The target was a DUF4352 domain-containing protein from Actinomycetes, and the sequence used may cover just one domain of it. The site was a largely acidic stretch of strands and loops beside a short helix, with a few hydrophobic side chains among the charges. No binding measurements stand behind what follows: every structure and every effect was predicted.

Target sequence: MESSSPTPSAATTTSEPTPDTANSKGFSEGSKYVWSDDVEVSIVKVKFSKMTKADVEDVDPDGKVGQDLVRFYMRVRNGSTAPLDDVAGEVTVSYGADGEQAEQRFTKDQEFEEFGTIRAGRAKTISETYAIPRKAQGDVTLDFDLDLGTHEVATFSGPVR

Starting design, a 63-residue minibinder: QLSLKERLSYIYREYKKAKRRYIAYRKLYRATGKGYEEMLEAREEYKRLRKELFELLKEAKKR

Co-folded model of the target and the binder:
Amino acid sequence: MESSSPTPSAATTTSEPTPDTANSKGFSEGSKYVWSDDVEVSIVKVKFSKMTKADVEDVDPDGKVGQDLVRFYMRVRNGSTAPLDDVAGEVTVSYGADGEQAEQRFTKDQEFEEFGTIRAGRAKTISETYAIPRKAQGDVTLDFDLDLGTHEVATFSGPVR
Amino acid sequence: QLSLKERLSYIYREYKKAKRRYIAYRKLYRATGKGYEEMLEAREEYKRLRKELFELLKEAKKR
Repeated sequence: MESSSPTPSAATTTSEPTPDTANSKGFSEGSKYVWSDDVEVSIVKVKFSKMTKADVEDVDPDGKVGQDLVRFYMRVRNGSTAPLDDVAGEVTVSYGADGEQAEQRFTKDQEFEEFGTIRAGRAKTISETYAIPRKAQGDVTLDFDLDLGTHEVATFSGPVR
Repeated sequence: QLSLKERLSYIYREYKKAKRRYIAYRKLYRATGKGYEEMLEAREEYKRLRKELFELLKEAKKR
């Protein structure tokens, strides 16, 4: 019956490390989450900007000129002994008391990269930009989902400035 | 013929829809252990649209 390997998520979903909210990672320099296989993710930099006319006209027509933007630089380091293949690094950002989901935005000055393959012992950093009103930037949650459920969601929360 | 701006707007909307769908299936799977194949399919569609979006964004950035 079980001729193929069972998926780790189907067999062991309750064994994933649970994010420790008492030790939840903030957005300050040095914050990182380390999975049990020594893969780690950190928010290594946060930049603030405003959506420009050129951004709207040339790159992201759904944006609004002057919209407050927060750009998160996310580093994945593969401290395990095997390559991480086809890493997408799915991100969800929310803010405020109601947990409003931030809209992703794209600007002219960012690179559009994916993590892809990260060989053992290597690291890669990519960035994503989100619209977060200035007044809500004190209460932000970023959830980082490395892959298809073999690594638990890493949560970063707190003020981004 | 659609302009680059119109193509970006369309693909961006499809990308957001696919991302929301994948995240919804992932939450269901983590909560219930059901829907694994649907989650995989949603993730692949999300990744495909992300690739299309990034290709268009790189083209747009050249201006």

The binder met the site with two helices. Helix 1 ran from the target's V59 and P61, past Q104 and R105, to E90 and D145. Helix 2 came back across the target's L148, D86 and E128 to F106 and F112. Each step below modified the best design so far, which I call the parent. Substitutions are always in the binder.

Step 1 was K19R/K58Q, and the predicted verdict was an impaired binder. K19 had hydrogen-bonded to the target's Y130 and V91 backbone, while K58 rested against its F112. The variant could not be placed reliably, so its contacts were unknown. Arginine kept the charge at 19, but its broad tip may have fitted poorly where lysine's compact amino group had sat. The parent was kept.

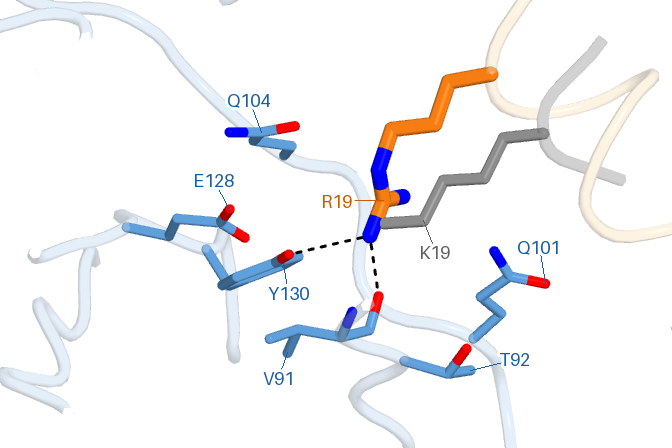
K19R near the target's V91 and Y130, with the old side chain gray, the new one orange and target residues blue. Throughout, dashed lines are the polar contacts of just the one model drawn; the text counts only contacts that most of the models share.

In step 2, the K16R/K19L variant's predicted affinity sank far below the parent's, and its binding position was uncertain. K16 had only grazed the target's E103. A leucine side chain at 19 could supply neither of lysine's hydrogen bonds, making it the likelier culprit, although the two changes were not separated.

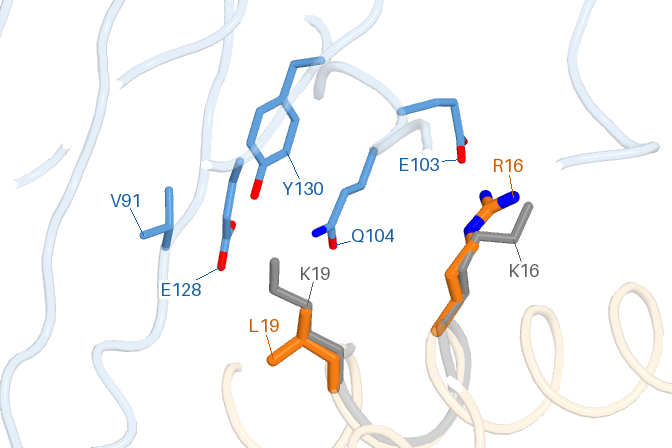
K16R/K19L laid onto the parent's pose, near the target's V91, E103, Q104 and Y130.

The step 3 binder, bearing R26V/Y46A, badly underperformed the parent in the prediction. R26 had formed a salt bridge with the target's D145, and Y46 had lain against its E90. No dependable complex emerged, but valine has no charge and alanine very little reach, so both contacts were probably lost.

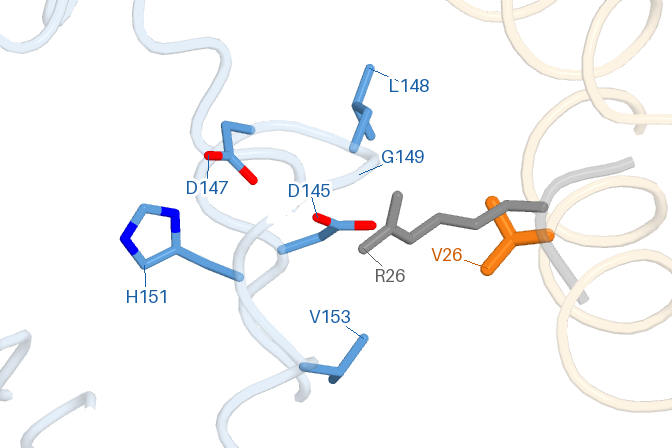
R26V beside the target's D145, D147 and L148.

With Y36Q/L57V in step 4, the binder was predicted to hold the target less firmly, and its placement was unresolved. Y36 had merely brushed the target's T7, whereas L57 sat against a hydrophobic cluster of V59, F106 and F112. Valine is shorter and less comfortable in a helix, so I suspect it left that cluster underfilled.

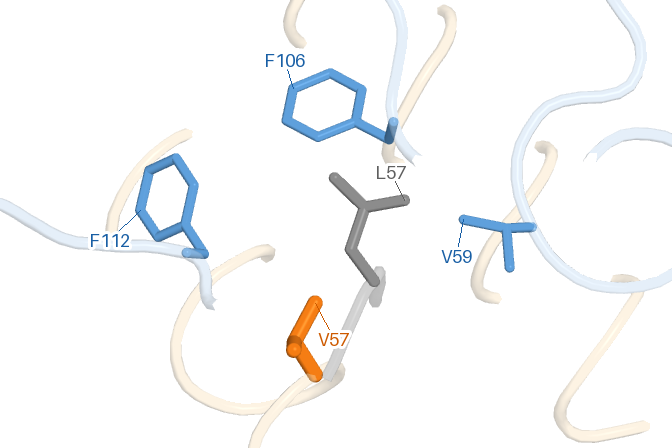
L57V with the target's V59, F106 and F112.

For step 5, L8F/Y36F, the computed verdict was a weaker binder. L8 had nestled against the target's V59 and P61, and the peripheral Y36 lost only a hydroxyl. A bulkier ring at 8 might have disturbed the fit, but with no trustworthy model of the complex, the cause stayed open.

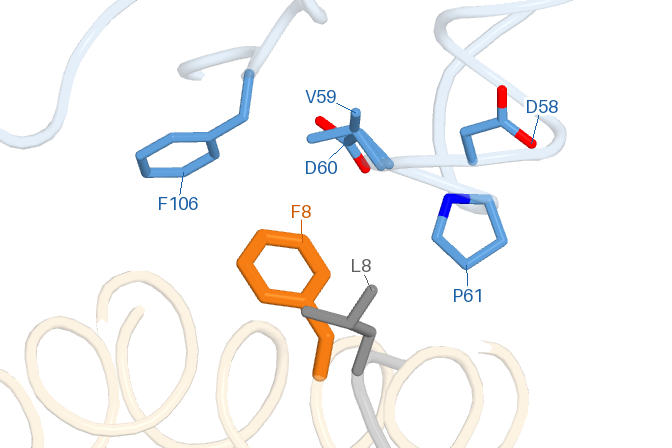
L8F near the target's V59, P61 and F106.

In step 6, L40F/A60L sent the expected affinity far below the parent's. L40 had made only glancing contact with the target's L148, as had A60 with its D58 and V59. Both substitutions added bulk, and a light contact need not mean spare room. Crowding was only a guess, since the variant had no well-defined pose.

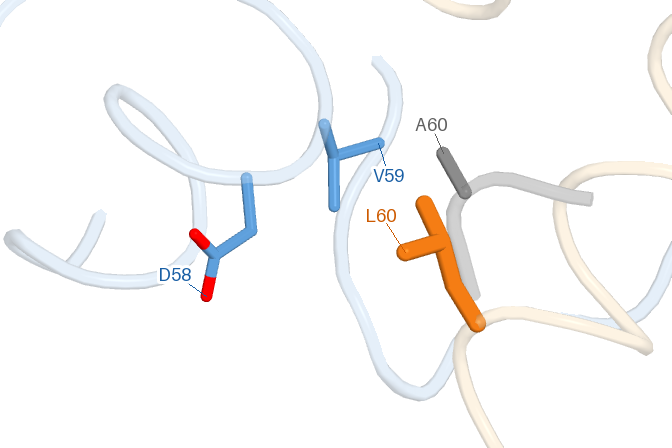
A60L next to the target's D58 and V59.

Step 7 brought R50K/K58E, which outperformed the parent in the prediction. R50 had hydrogen-bonded to the target's A88 backbone and paired with its E128, while K50 lay against E114 instead. E58 leaned on the target's F112 just as lysine had, something the methylene groups of either side chain can do. Those contacts did not obviously explain the gain. Both substitutions were carried forward.

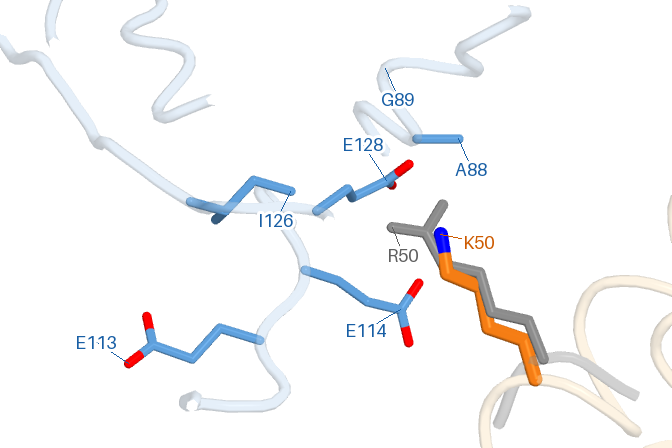
R50K among the target's A88, E114 and E128.

With R26K/F54Y in step 8, the binder was modelled to hold the target much more firmly. R26 had paired with the target's D145 alone, but K26 bridged both E90 and D145. Y54 kept phenylalanine's contacts with the target's F112, E113 and E114, and its hydroxyl may have suited that partly acidic surface.

Elsewhere, the binder's K19 and I23 settled against the target's E90 and R43 gained a salt bridge to D147, though K19 lost a hydrogen bond to Q104. The credit belonged to the pair, and this variant became the parent.

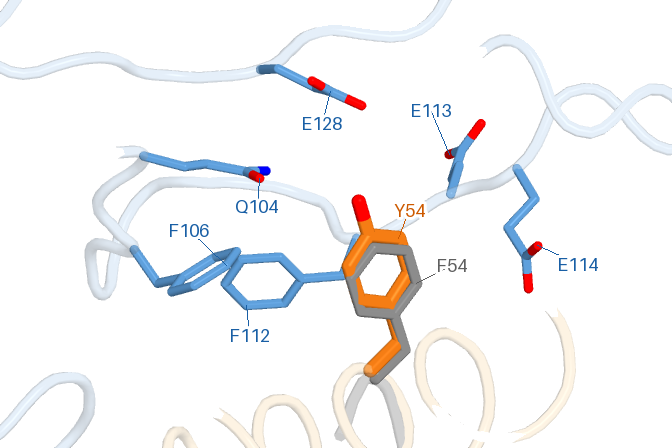
F54Y against the target's F112, E113 and E114.

Step 9 was R43F/Y54I, and the predicted verdict was a severely impaired binder. R43 had hydrogen-bonded to the target's D86 backbone, paired with D147 and touched L148. F43 touched D147 and L148 but made neither polar interaction. I54 still reached the target's F112 and E114 but not E113, and the binder's K50 came away from E114. Hydrophobic contact was apparently a poor replacement for the charge and the tyrosine ring.

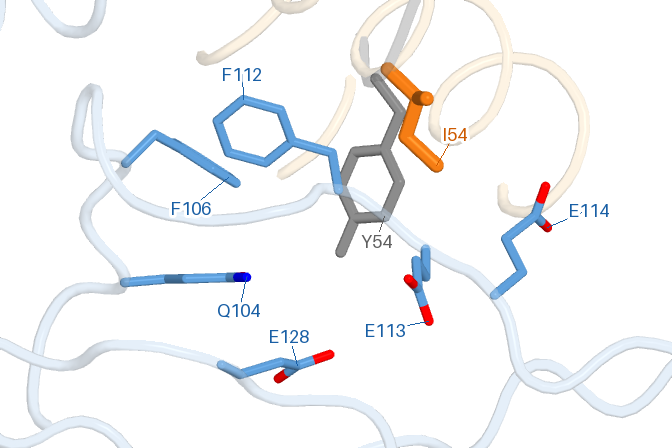
Y54I with the target's F112, E113 and E114.

The predicted affinity of step 10's Y54Q/A60V variant fell far short of the parent's, with no reliable pose. Glutamine lacks the flat ring that Y54 had laid across the target's F112 to E114. Valine put a branched side chain where A60 had skimmed the target's D58 and V59. Either could have done the damage.

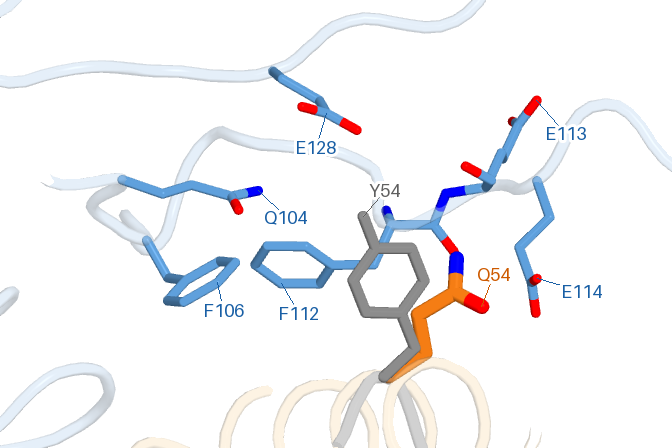
Y54Q laid onto the parent's pose, near the target's F112, E113 and E114.

In step 11, the binder bearing L8F/K61T was predicted to perform about like the parent. L8 had touched the target's V59, while F8 spread over D60, P61, D62 and F106. T61 touched V59 and F112 but gave up lysine's contact with K108 and hydrogen bond to the Q110 backbone. The binder's Y12 also lost contacts with the target's D62 and R105, and Y15 lost its bond to Q104.

Gains and losses may have cancelled, and phenylalanine at 8 was evidently tolerable in this background. The parent stayed.

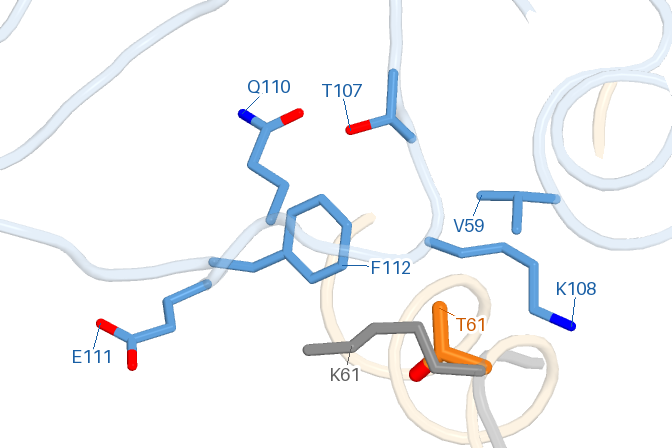
K61T near the target's V59, K108, Q110 and F112.

With K26N/E58V in step 12, the binder was expected to grip the target far less firmly, and could not be positioned with confidence. Short, neutral asparagine could not reproduce K26's salt bridges to the target's E90 and D145. E58 had both touched the target's F112 and hydrogen-bonded to its backbone, and a valine side chain could offer no such bond.

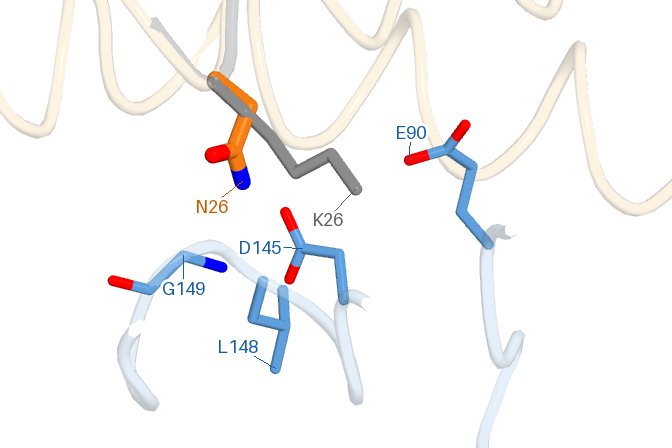
K26N laid onto the parent's pose, beside the target's E90 and D145.

Step 13 was Y12E/R30P, and the computed verdict was an improved binder. Y12 had touched the target's D62 and F106 and hydrogen-bonded to R105 and the Q104 backbone. E12 kept the F106 contact and formed a salt bridge with R105, despite sitting near the like-charged D60 and D62. The binder's S9 gained a hydrogen bond to the target's D62, and K16 engaged Q104.

P30 lost arginine's salt bridge to the target's D145 and made no lasting contact. The new interactions around position 12 seemed the likelier source of the gain, though nothing isolated them. Both substitutions passed into the new parent.

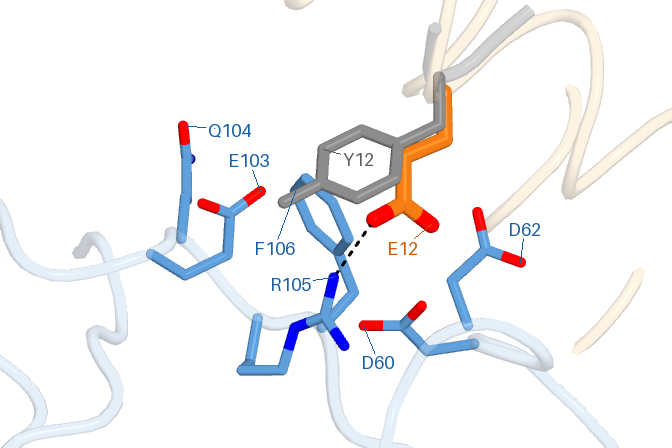
Y12E among the target's D60, D62, R105 and F106.

In step 14, the E12Y/L53F variant's modelled affinity dropped far below the parent's, leaving no convincing pose. Restoring tyrosine removed the charge that paired with the target's R105, while phenylalanine enlarged a leucine already in contact with its F106. Earlier parents had accommodated Y12, so I suspect crowding by F53, perhaps made worse by having both rings near F106.

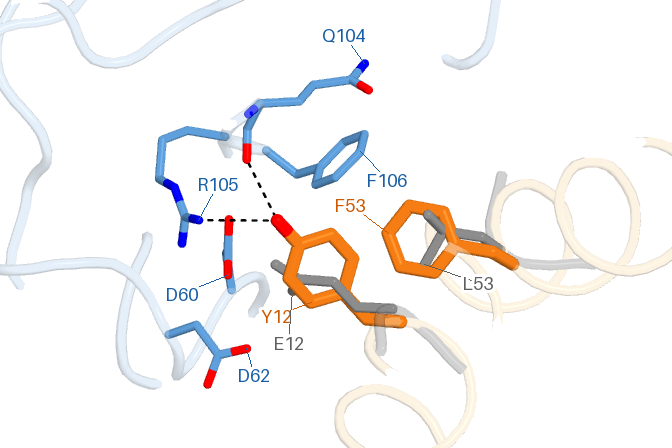
E12Y/L53F around the target's R105 and F106.

The step 15 binder, bearing S9P/K26E, roughly matched the parent in the prediction. P9 traded serine's hydrogen bond to the target's D62 for contact with P61, from which the binder's K5 and L8 withdrew. E26 lost both salt bridges and sat close to the target's acidic E90, D145 and D147. However, it touched D145, D147 and L148 and hydrogen-bonded to the backbone of L148 and G149, while the binder's Y22 and R43 made new contacts with D147.

That rearrangement may have paid for the charge reversal, so a positive charge at 26 was not indispensable. The parent was retained.

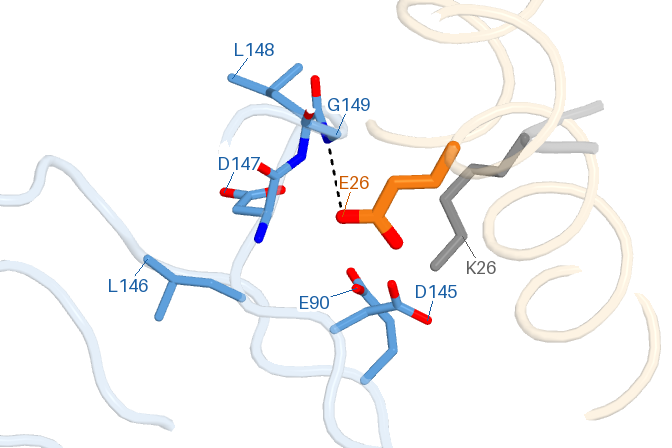
K26E near the target's E90, D145, D147, L148 and G149.

With R13E/R43H in step 16, the binder was predicted to hold on less firmly. R13 had paired with the target's D62, whereas E13 found no steady partner. H43 still touched the target's L148 but lost the D147 salt bridge and the D86 backbone bond, and the binder's K16 let go of Q104. Removing two positive charges from acidic partners plausibly explained the decline.

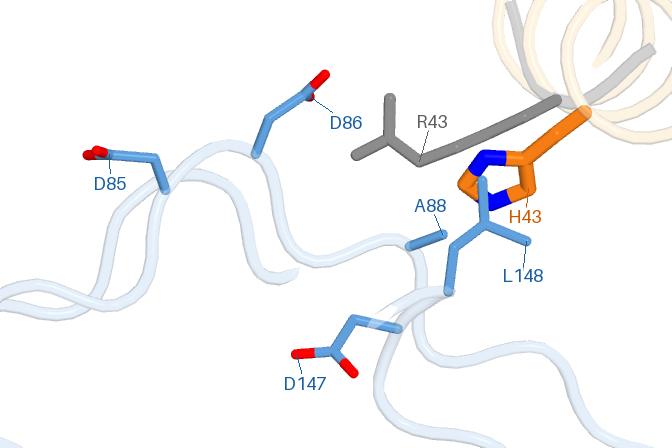
R43H with the target's D86, D147 and L148.

For step 17, E12L/K16R, the predicted verdict was a poorer binder. L12 touched the target's P61 and F106 but could not pair with R105. R16 kept the Q104 backbone bond and swapped lysine's salt bridge to E103 for bridges to D60 and D62. The binder's K5 and L8 left the target's P61, and S9 lost D62. The new interactions, including a hydrogen bond from Y22 to the target's E90, apparently did not make up for this.

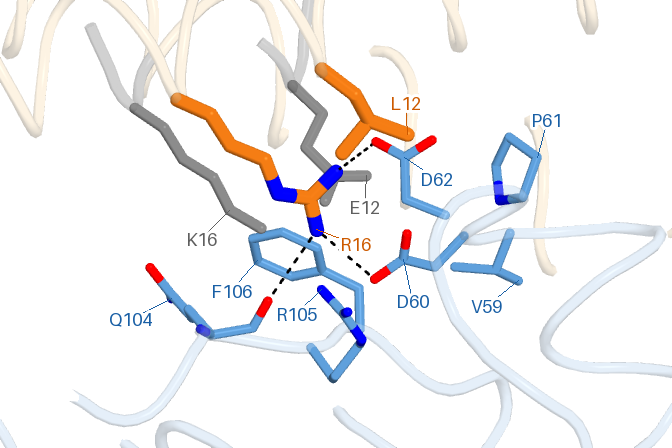
E12L/K16R near the target's D60, P61, D62, R105 and F106.

In step 18, E12R/K61M put the predicted affinity far below the parent's. R12 gave up the target's R105, paired with D60 and D62, bonded to the V59 backbone and touched P61 and F106. Meanwhile the binder's S9 and R13 lost D62, L8 lost V59, and E44 came close to the like-charged D86. M61 kept the target's K108 and F112 and added V59, but dropped the Q110 backbone bond. Arginine may simply have taken partners from its neighbours, though methionine could share the blame.

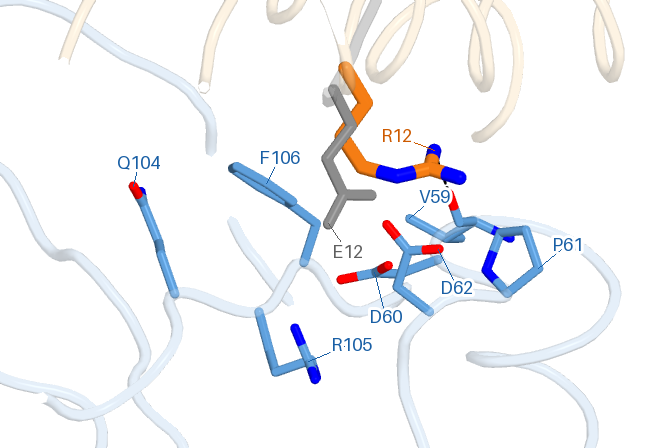
E12R among the target's V59, D60, D62, R105 and F106.

The best design overall was the one from step 13, carrying Y12E/R26K/R30P/R50K/F54Y/K58E. It was predicted to bind far better than the starting design, with a confidently modelled interface.

Final sequence: QLSLKERLSYIEREYKKAKRRYIAYKKLYPATGKGYEEMLEAREEYKRLKKELYELLEEAKKR

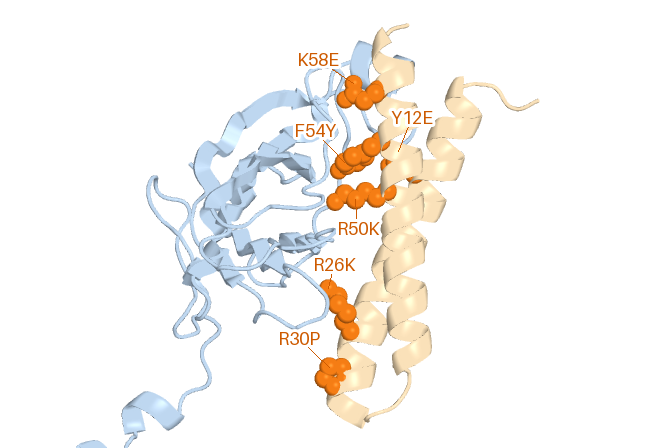
The whole final complex, with the target pale blue, the binder pale orange and the side chains that differ from the start as orange spheres.

The predictions favored a compact hydrophobic contact surrounded by well-placed charges, with the caveat that every substitution was tested alongside another. The binder's L8, L53 and L57 covered the target's V59, P61 and F106, while Y54, L57, E58 and K61 gathered around F112. Position 54 did best with an aromatic ring, and 58 with a side chain able to both touch F112 and bond to its backbone.

Along the acidic surface, the models favored the binder's R13 for the target's D62, K16 for E103, R43 for D147 and K47 for D86. K50 also paired with the target's E128 in the final model. K19 supplied hydrogen bonds to the target's V91 and Y130, and K26 bridged E90 and D145, although glutamate at 26 found an alternative arrangement. Position 12 did best as glutamate facing the target's R105, despite the acids nearby.

On these predictions, I would avoid replacing K19 or R43, putting short neutral residues at 26, losing the ring at 54, shrinking 46 or 57, or enlarging 53 or 60. Swapping lysine for arginine or adding positive charge was no general recipe either, even on so acidic a site.